# Side-chain recognition between a minibinder and a recombinase domain-containing protein

A loop phenylalanine, just beyond a proline and a cysteine, marked the binding site on this target, a recombinase domain-containing protein from Hyphomicrobiales. Beside the loop ran a helix rich in leucine and alanine.

Target sequence: MAWASIDGMSAGNKASRDLDRALLAVFLEAAGALIDQLVGAGITDPADIARRLNRRGFPCFGRPRWNAVAVSTVLRRRERLREAA

The starting binder, a three-helix protein of 67 residues: SLSEEERERPVRILVRAVAEVGGDEERIVRALRRQSPETLDALVERAERIGADPERLEALIEEARAQ

Predicted structure:
């Protein structure tokens, strides 16, 4: 019970939901910035990016390790946020 | 909402992520600037509680508050 999933945040108060959203939003910007640095250095394949992040020991939000899907998800989420804003 | 323990891992991840970003910190500062003062206070409090070298994140939060 004490280890409720992120889905349980709708049951919490506004302050808890705001913190969870802030953690995700800032993580997406930080991860995106690191991914953009790798792309700028010529590393563009999401699987290669994921291996680089794992090798550096950079943790992935909500997952034990980076993979190509997680890299692609970060990039897509940032694009949607930019367009929706 | 997340329990205390469930929230510690995301905060530790964030502290580490900010330390790794290096010279492209403005995206992070803009994201922090969009957050309420109450949320930034809560983030600082948890970053200090977990103790895993939070100084970079705290500096960015101060920058976000100043602008």
């Amino acid at each position: 019970m004490a280890w409720a999933s992120i889905d349980g945040m709708s049951a919490g108060n506004k302050a808890s939901r705001d913190l969870d959203r802030a953690l995700l939003a800032v993580f997406l910007e930080a991860a995106g910035a690191l991914i953009d640095q790798l792309v700028g250095a010529g590393i563009t394949d999401p699987a290669d990016i994921a291996r680089r992040l794992n090798r550096r020991g950079f943790p992935c939000f909500g997952r034990p390790r980076w993979n190509a899907v997680a890299v692609s998800t970060v990039l897509r989420r940032r694009e949607r946020l930019r367009e929706a804003a | 909402s997340l329990s205390e323990e469930e929230r510690e891992r995301p905060v530790r991840i964030l502290v580490r992520a900010v330390a790794e970003v290096g010279g492209d910190e403005e995206r992070i500062v803009r994201a922090l600037r969009r957050q309420s003062p109450e949320t930034l206070d809560a983030l600082v409090e948890r970053a200090e509680r977990i103790g895993a070298d939070p100084e970079r994140l705290e500096a960015l939060i101060e920058e976000a508050r100043a602008q």

All structures and binding outcomes described here were predicted by computation, and none was measured. Each round compared a variant with the reference, the best design up to that point.

## Round 1: R9M

R9M, in the binder's first helix, scored about level with the starting design and was not kept. Arg9 had hydrogen-bonded to the backbone of target Arg63, whereas methionine found no lasting partner. Binder Val21 also lost contact with target Leu34. The hydrogen bond appeared dispensable.

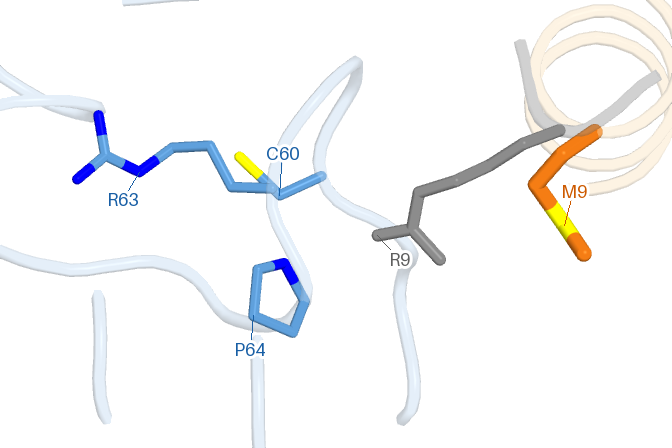
R9M near target Cys60, Arg63 and Pro64, with the old side chain gray, the new one orange and target residues blue. The close-ups each come from a single predicted structure, whose polar contacts are dashed; only those that persist from model to model count as bonds in the text.

## Round 2: L43V

L43V, in the third helix, scored below the reference and was dropped. Leu43 had rested against target Leu19, and the variant could not be placed reliably on the target. The shorter valine may have failed to reach that nonpolar surface.

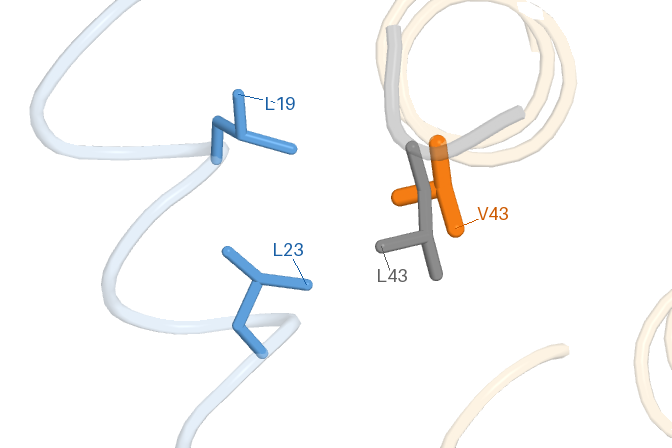
L43V beside target Leu19 and Leu23.

## Round 3: D24N

Predicted affinity hardly moved with D24N, and the reference stood. Asp24, in the loop after the binder's first helix, had lain against target Ala33, while asparagine only grazed Ala33 and Gln37. The negative charge seemed to matter little here.

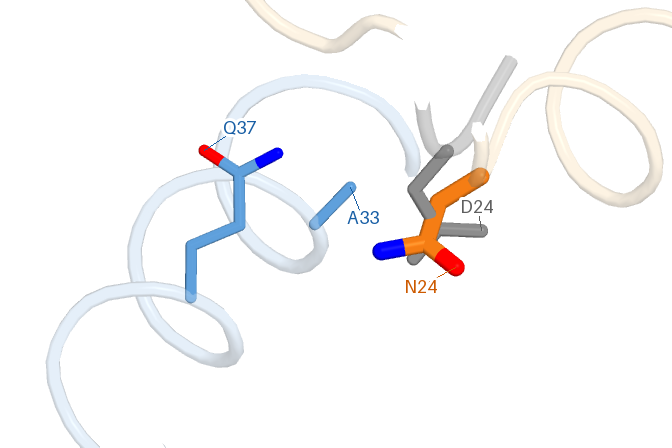
D24N with target Ala33 and Gln37.

## Round 4: R27M and L43D

Together, R27M and L43D scored far below the reference, and both were discarded. Arg27, in the binder's second helix, had touched target Glu29 and formed a salt bridge with Asp36, close to the like charge of Arg78. The variant had no dependable binding geometry. Placing aspartate where leucine had met target Leu19 was a plausible cause, since burying a charge is costly, but the two effects could not be separated.

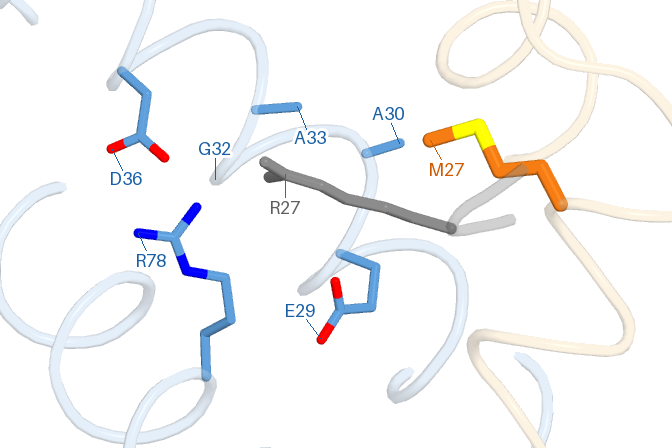
R27M among target residues including Glu29, Asp36 and Arg78.

## Round 5: V21A

V21A scored much like the reference and was set aside. At the end of the binder's first helix, Val21 had contacted target Ala30, Ala33 and Leu34, with a backbone hydrogen bond to Gln37. Alanine held none of these, and binder Arg7 lost contact with target Leu19. The contacts did not explain why these losses were tolerated.

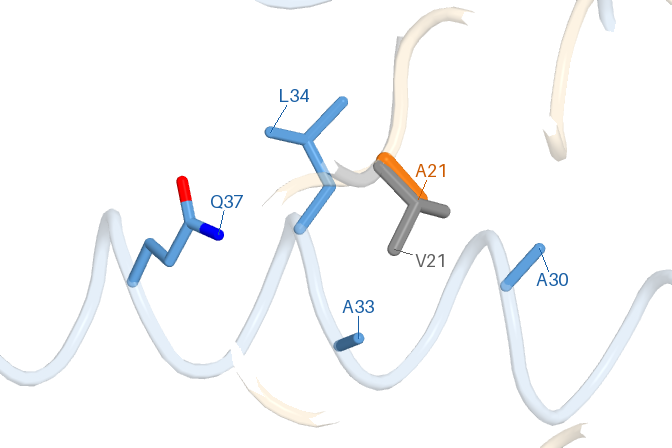
V21A facing target Ala30, Ala33, Leu34 and Gln37.

## Round 6: E5Q

E5Q was expected to leave affinity essentially unchanged, so glutamate stayed. Neither side chain engaged the target consistently from this position early in the first helix, which probably accounted for the result.

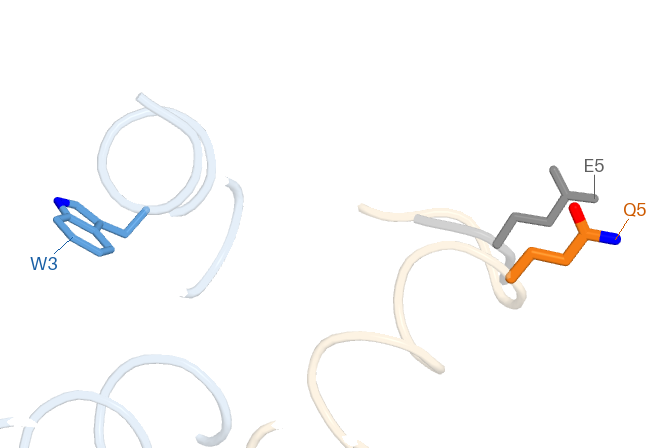
E5Q shown with target Trp3.

## Round 7: I13W

With I13W, the binder scored about the same, and the reference was retained. Ile13, in the first helix, had bridged target Phe27, Pro59 and Phe61. Tryptophan lay against target Gly57 and Pro59 instead, and binder Arg7 parted from target Leu19. The broad ring may have traded one patch for another of similar value.

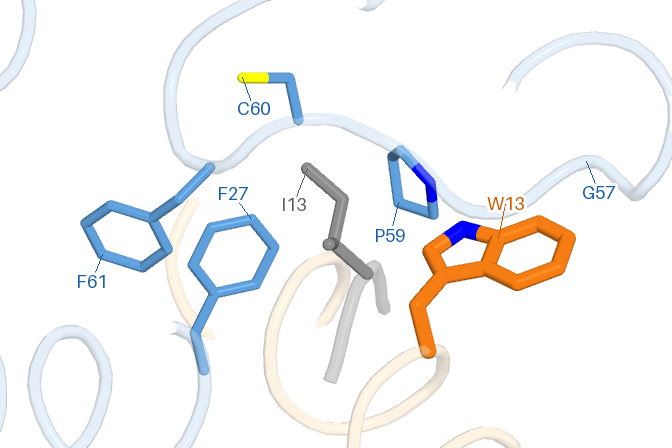
I13W near target Phe27, Gly57, Pro59 and Phe61.

## Round 8: L14V and L43M

The pairing of L14V and L43M was expected to enhance affinity greatly, and it became the reference. In the first helix, Leu14 had touched target Val26, while valine met Leu23 as well. Methionine at binder position 43 kept target Leu19 and added Ala22 and Leu23.

Elsewhere, binder Arg27 gained a salt bridge to target Glu29, while binder Arg7, Asp24 and Ala31 lost their respective contacts with target Leu19, Ala33 and Val26. A closer fit around target Leu23 was a likely explanation, though this round alone could credit neither substitution.

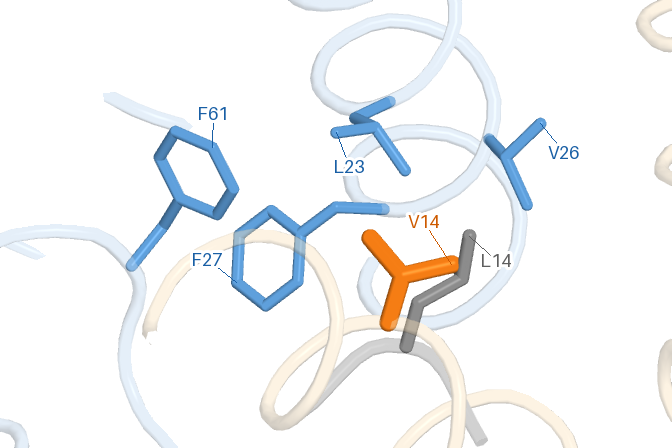
L14V with target Leu23, Val26, Phe27 and Phe61.

## Round 9: I28R

I28R scored far below the new reference and was rejected. From the second helix, Ile28 had leaned on target Glu29 and Ala30, and with arginine no trustworthy complex emerged. Despite the nearby glutamate, a long, charged side chain probably fitted poorly where the helices met.

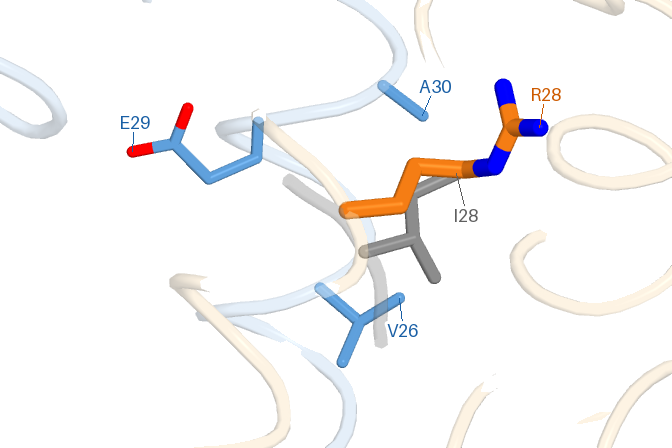
I28R beside target Val26, Glu29 and Ala30.

## Round 10: M43R

M43R was expected to reduce affinity sharply, so methionine remained. Binder Met43 had covered target Leu19, Ala22 and Leu23, while the variant's placement was uncertain. Those nonpolar residues presumably offered nothing to repay the cost of stripping water from arginine.

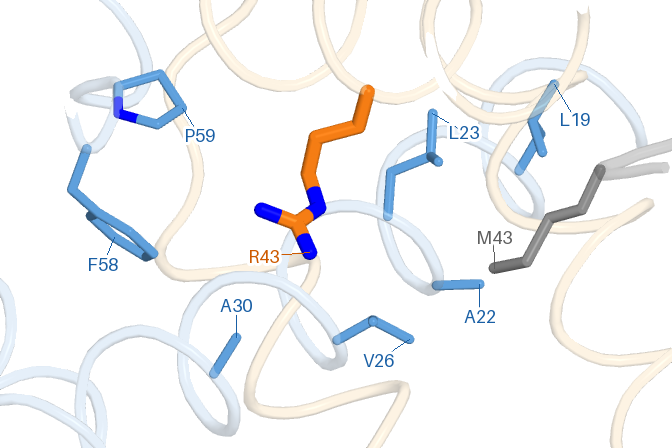
The M43R variant laid onto the earlier design's pose, with target residues including Leu19, Ala22, Leu23 and Val26.

## Round 11: R46G

R46G, in the third helix, scored on a par with the reference and was not adopted. Glycine gave up the arginine's contact with target Leu19, which binder Met43 also lost, while binder Ala17 gained target Phe27. Arg46 seemed to contribute little, or its loss was offset.

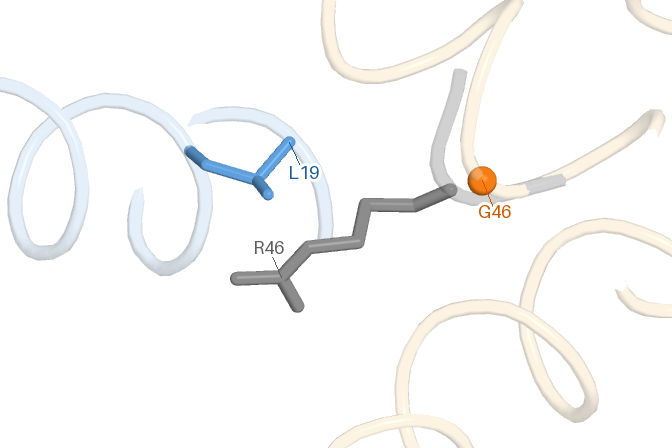
R46G near target Leu19.

## Round 12: P10L

P10L scored above the reference and was carried forward. Pro10, in the first helix, had touched only target Phe61, whereas leucine reached Leu23 too. Binder Leu2 also gained contacts with target Asp20 and Phe61, including a backbone hydrogen bond to Asp20. Leucine probably filled the space between the target's helix and loop more fully, and removing proline may have steadied the binder's helix.

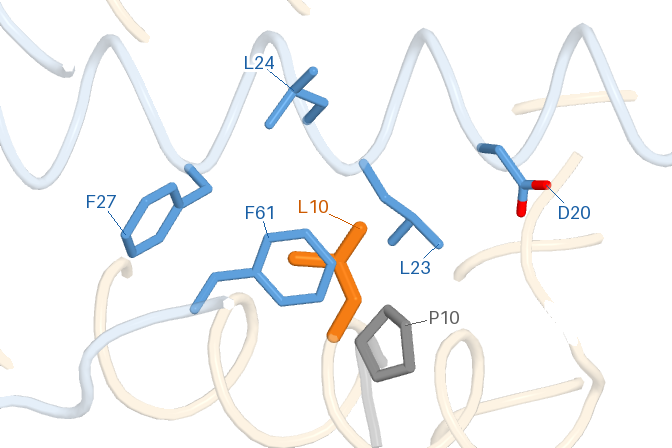
P10L among target Asp20, Leu23, Leu24, Phe27 and Phe61.

## Round 13: R7Y

R7Y was expected to reduce affinity and was dropped. Arg7, in the first helix, had touched target Leu19 and formed a salt bridge with Asp20. Tyrosine contacted both and hydrogen-bonded to Asp20 and the backbone of target Ser16. However, binder Leu2 lost its hydrogen bond to target Asp20, and binder Arg46 lost target Leu19. The new hydrogen bonds apparently did not make up for the charge pair and these losses.

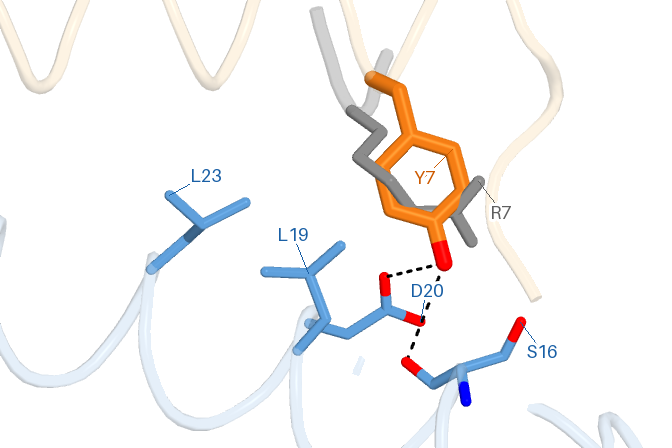
R7Y with target Ser16, Leu19, Asp20 and Leu23.

## Round 14: I13S

The I13S variant scored below the reference, which was kept. Serine still touched target Phe27 and Pro59 but no longer reached Phe61. Tryptophan had also lost Phe61 without penalty, so the likelier cause was placing a small, polar side chain against a nonpolar patch.

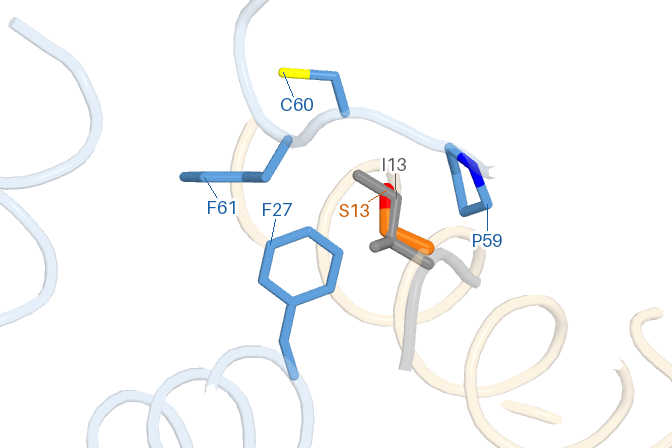
I13S facing target Phe27, Pro59, Cys60 and Phe61.

## Round 15: M43L

Restoring leucine through M43L made little difference to predicted affinity, and methionine stayed. Leucine held target Leu19 and Leu23 but not Ala22, and binder Arg27 no longer lay near target Arg78. This pointed to L14V as the main source of the gain in round 8, although the binder had since acquired Leu10.

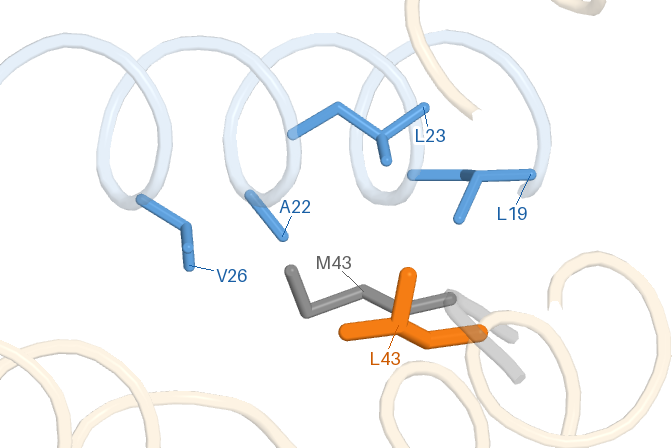
M43L beside target Leu19, Ala22, Leu23 and Val26.

## Round 16: A17L

A17L scored far above the reference and replaced it. Ala17, in the first helix, had reached only target Phe58. Leucine nestled among Phe27, Ala31 and Leu34 of the target's helix and Phe58 and Pro59 of its loop, apparently filling a hydrophobic pocket that alanine had left mostly empty.

Binder Leu10 also gained target Phe27, and binder Val21 gained target Ala33. Binder Arg27 shifted to target Arg82, leaving Ala33, its salt bridge with Asp36 and the like charge of Arg78.

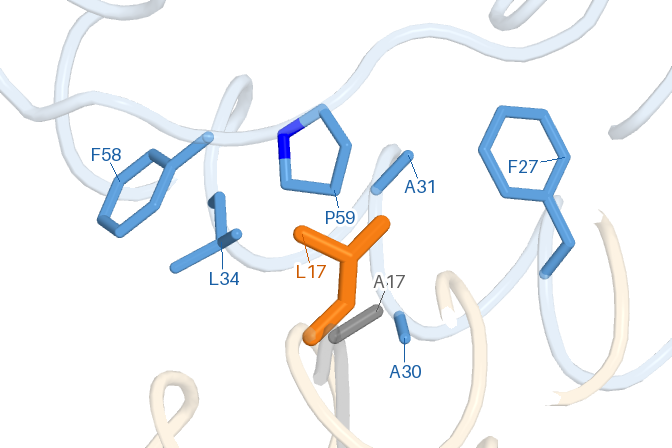
A17L among target Phe27, Ala31, Leu34, Phe58 and Pro59.

## Round 17: L10I

L10I was expected to reduce affinity, and leucine was retained. Binder Leu10 had contacted target Leu23, Leu24, Phe27 and Phe61, and isoleucine missed Leu24. Binder Met43 lost target Leu19, while binder Arg27 moved from target Arg82 toward Arg78. Branching next to the backbone may have kept isoleucine from reaching as deeply.

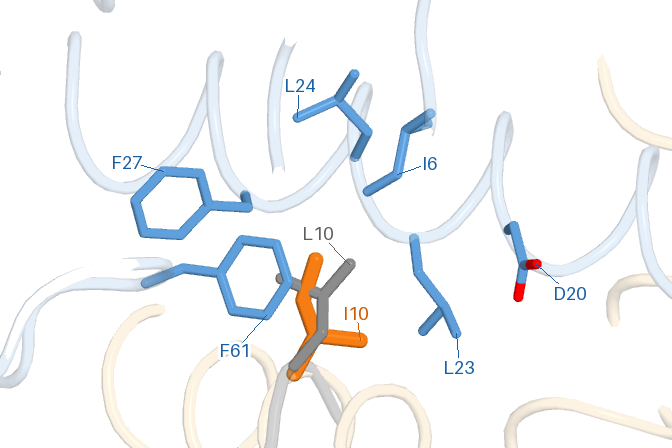
L10I with target residues including Leu23, Leu24, Phe27 and Phe61.

## Round 18: I13V

I13V scored roughly even with the reference, so isoleucine stayed. Valine kept target Phe27 and Pro59 and lost Phe61. Serine had shown the same partners yet scored below its own reference, suggesting that nonpolar character mattered more here than size.

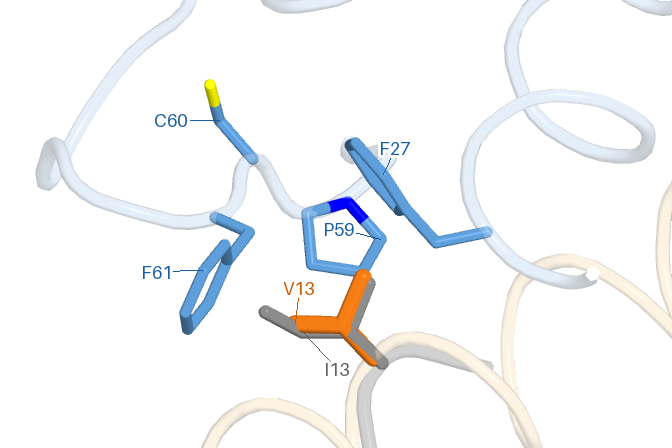
I13V near target Phe27, Pro59, Cys60 and Phe61.

## The final design

The best design overall was the reference set in round 16, which carried P10L, L14V, A17L and L43M. It scored far above the starting design, and its interface was predicted with confidence.

Final sequence: SLSEEERERLVRIVVRLVAEVGGDEERIVRALRRQSPETLDAMVERAERIGADPERLEALIEEARAQ

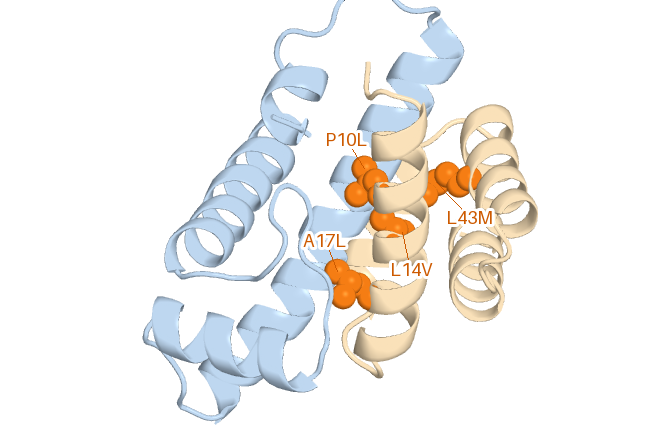
The final complex, with the target pale blue, the binder pale orange and the side chains that differ from the start as orange spheres.

## What the target wanted from a binder

The predictions favored a hydrophobic face on the binder's first helix, fitted between the target's helix and loop. Leucine suited binder position 17, in the pocket bounded by target Phe27, Leu34 and Phe58. It also suited position 10, between target Leu23 and Phe61, where it scored above both proline and isoleucine. Position 14 appeared to prefer valine to the larger leucine, while position 13 accepted isoleucine, valine or tryptophan.

Around that core, the predictions favored methionine or leucine at binder position 43, isoleucine over arginine at 28, and arginine at 7 to pair with target Asp20. The substitutions tried at binder positions 5, 9, 21, 24 and 46 made little difference. The changes to avoid, each expected to reduce affinity, were placing a charge at 28 or 43, shortening 43 to valine, putting a small polar residue at 13, and trading the salt bridge at 7 for neutral hydrogen bonds.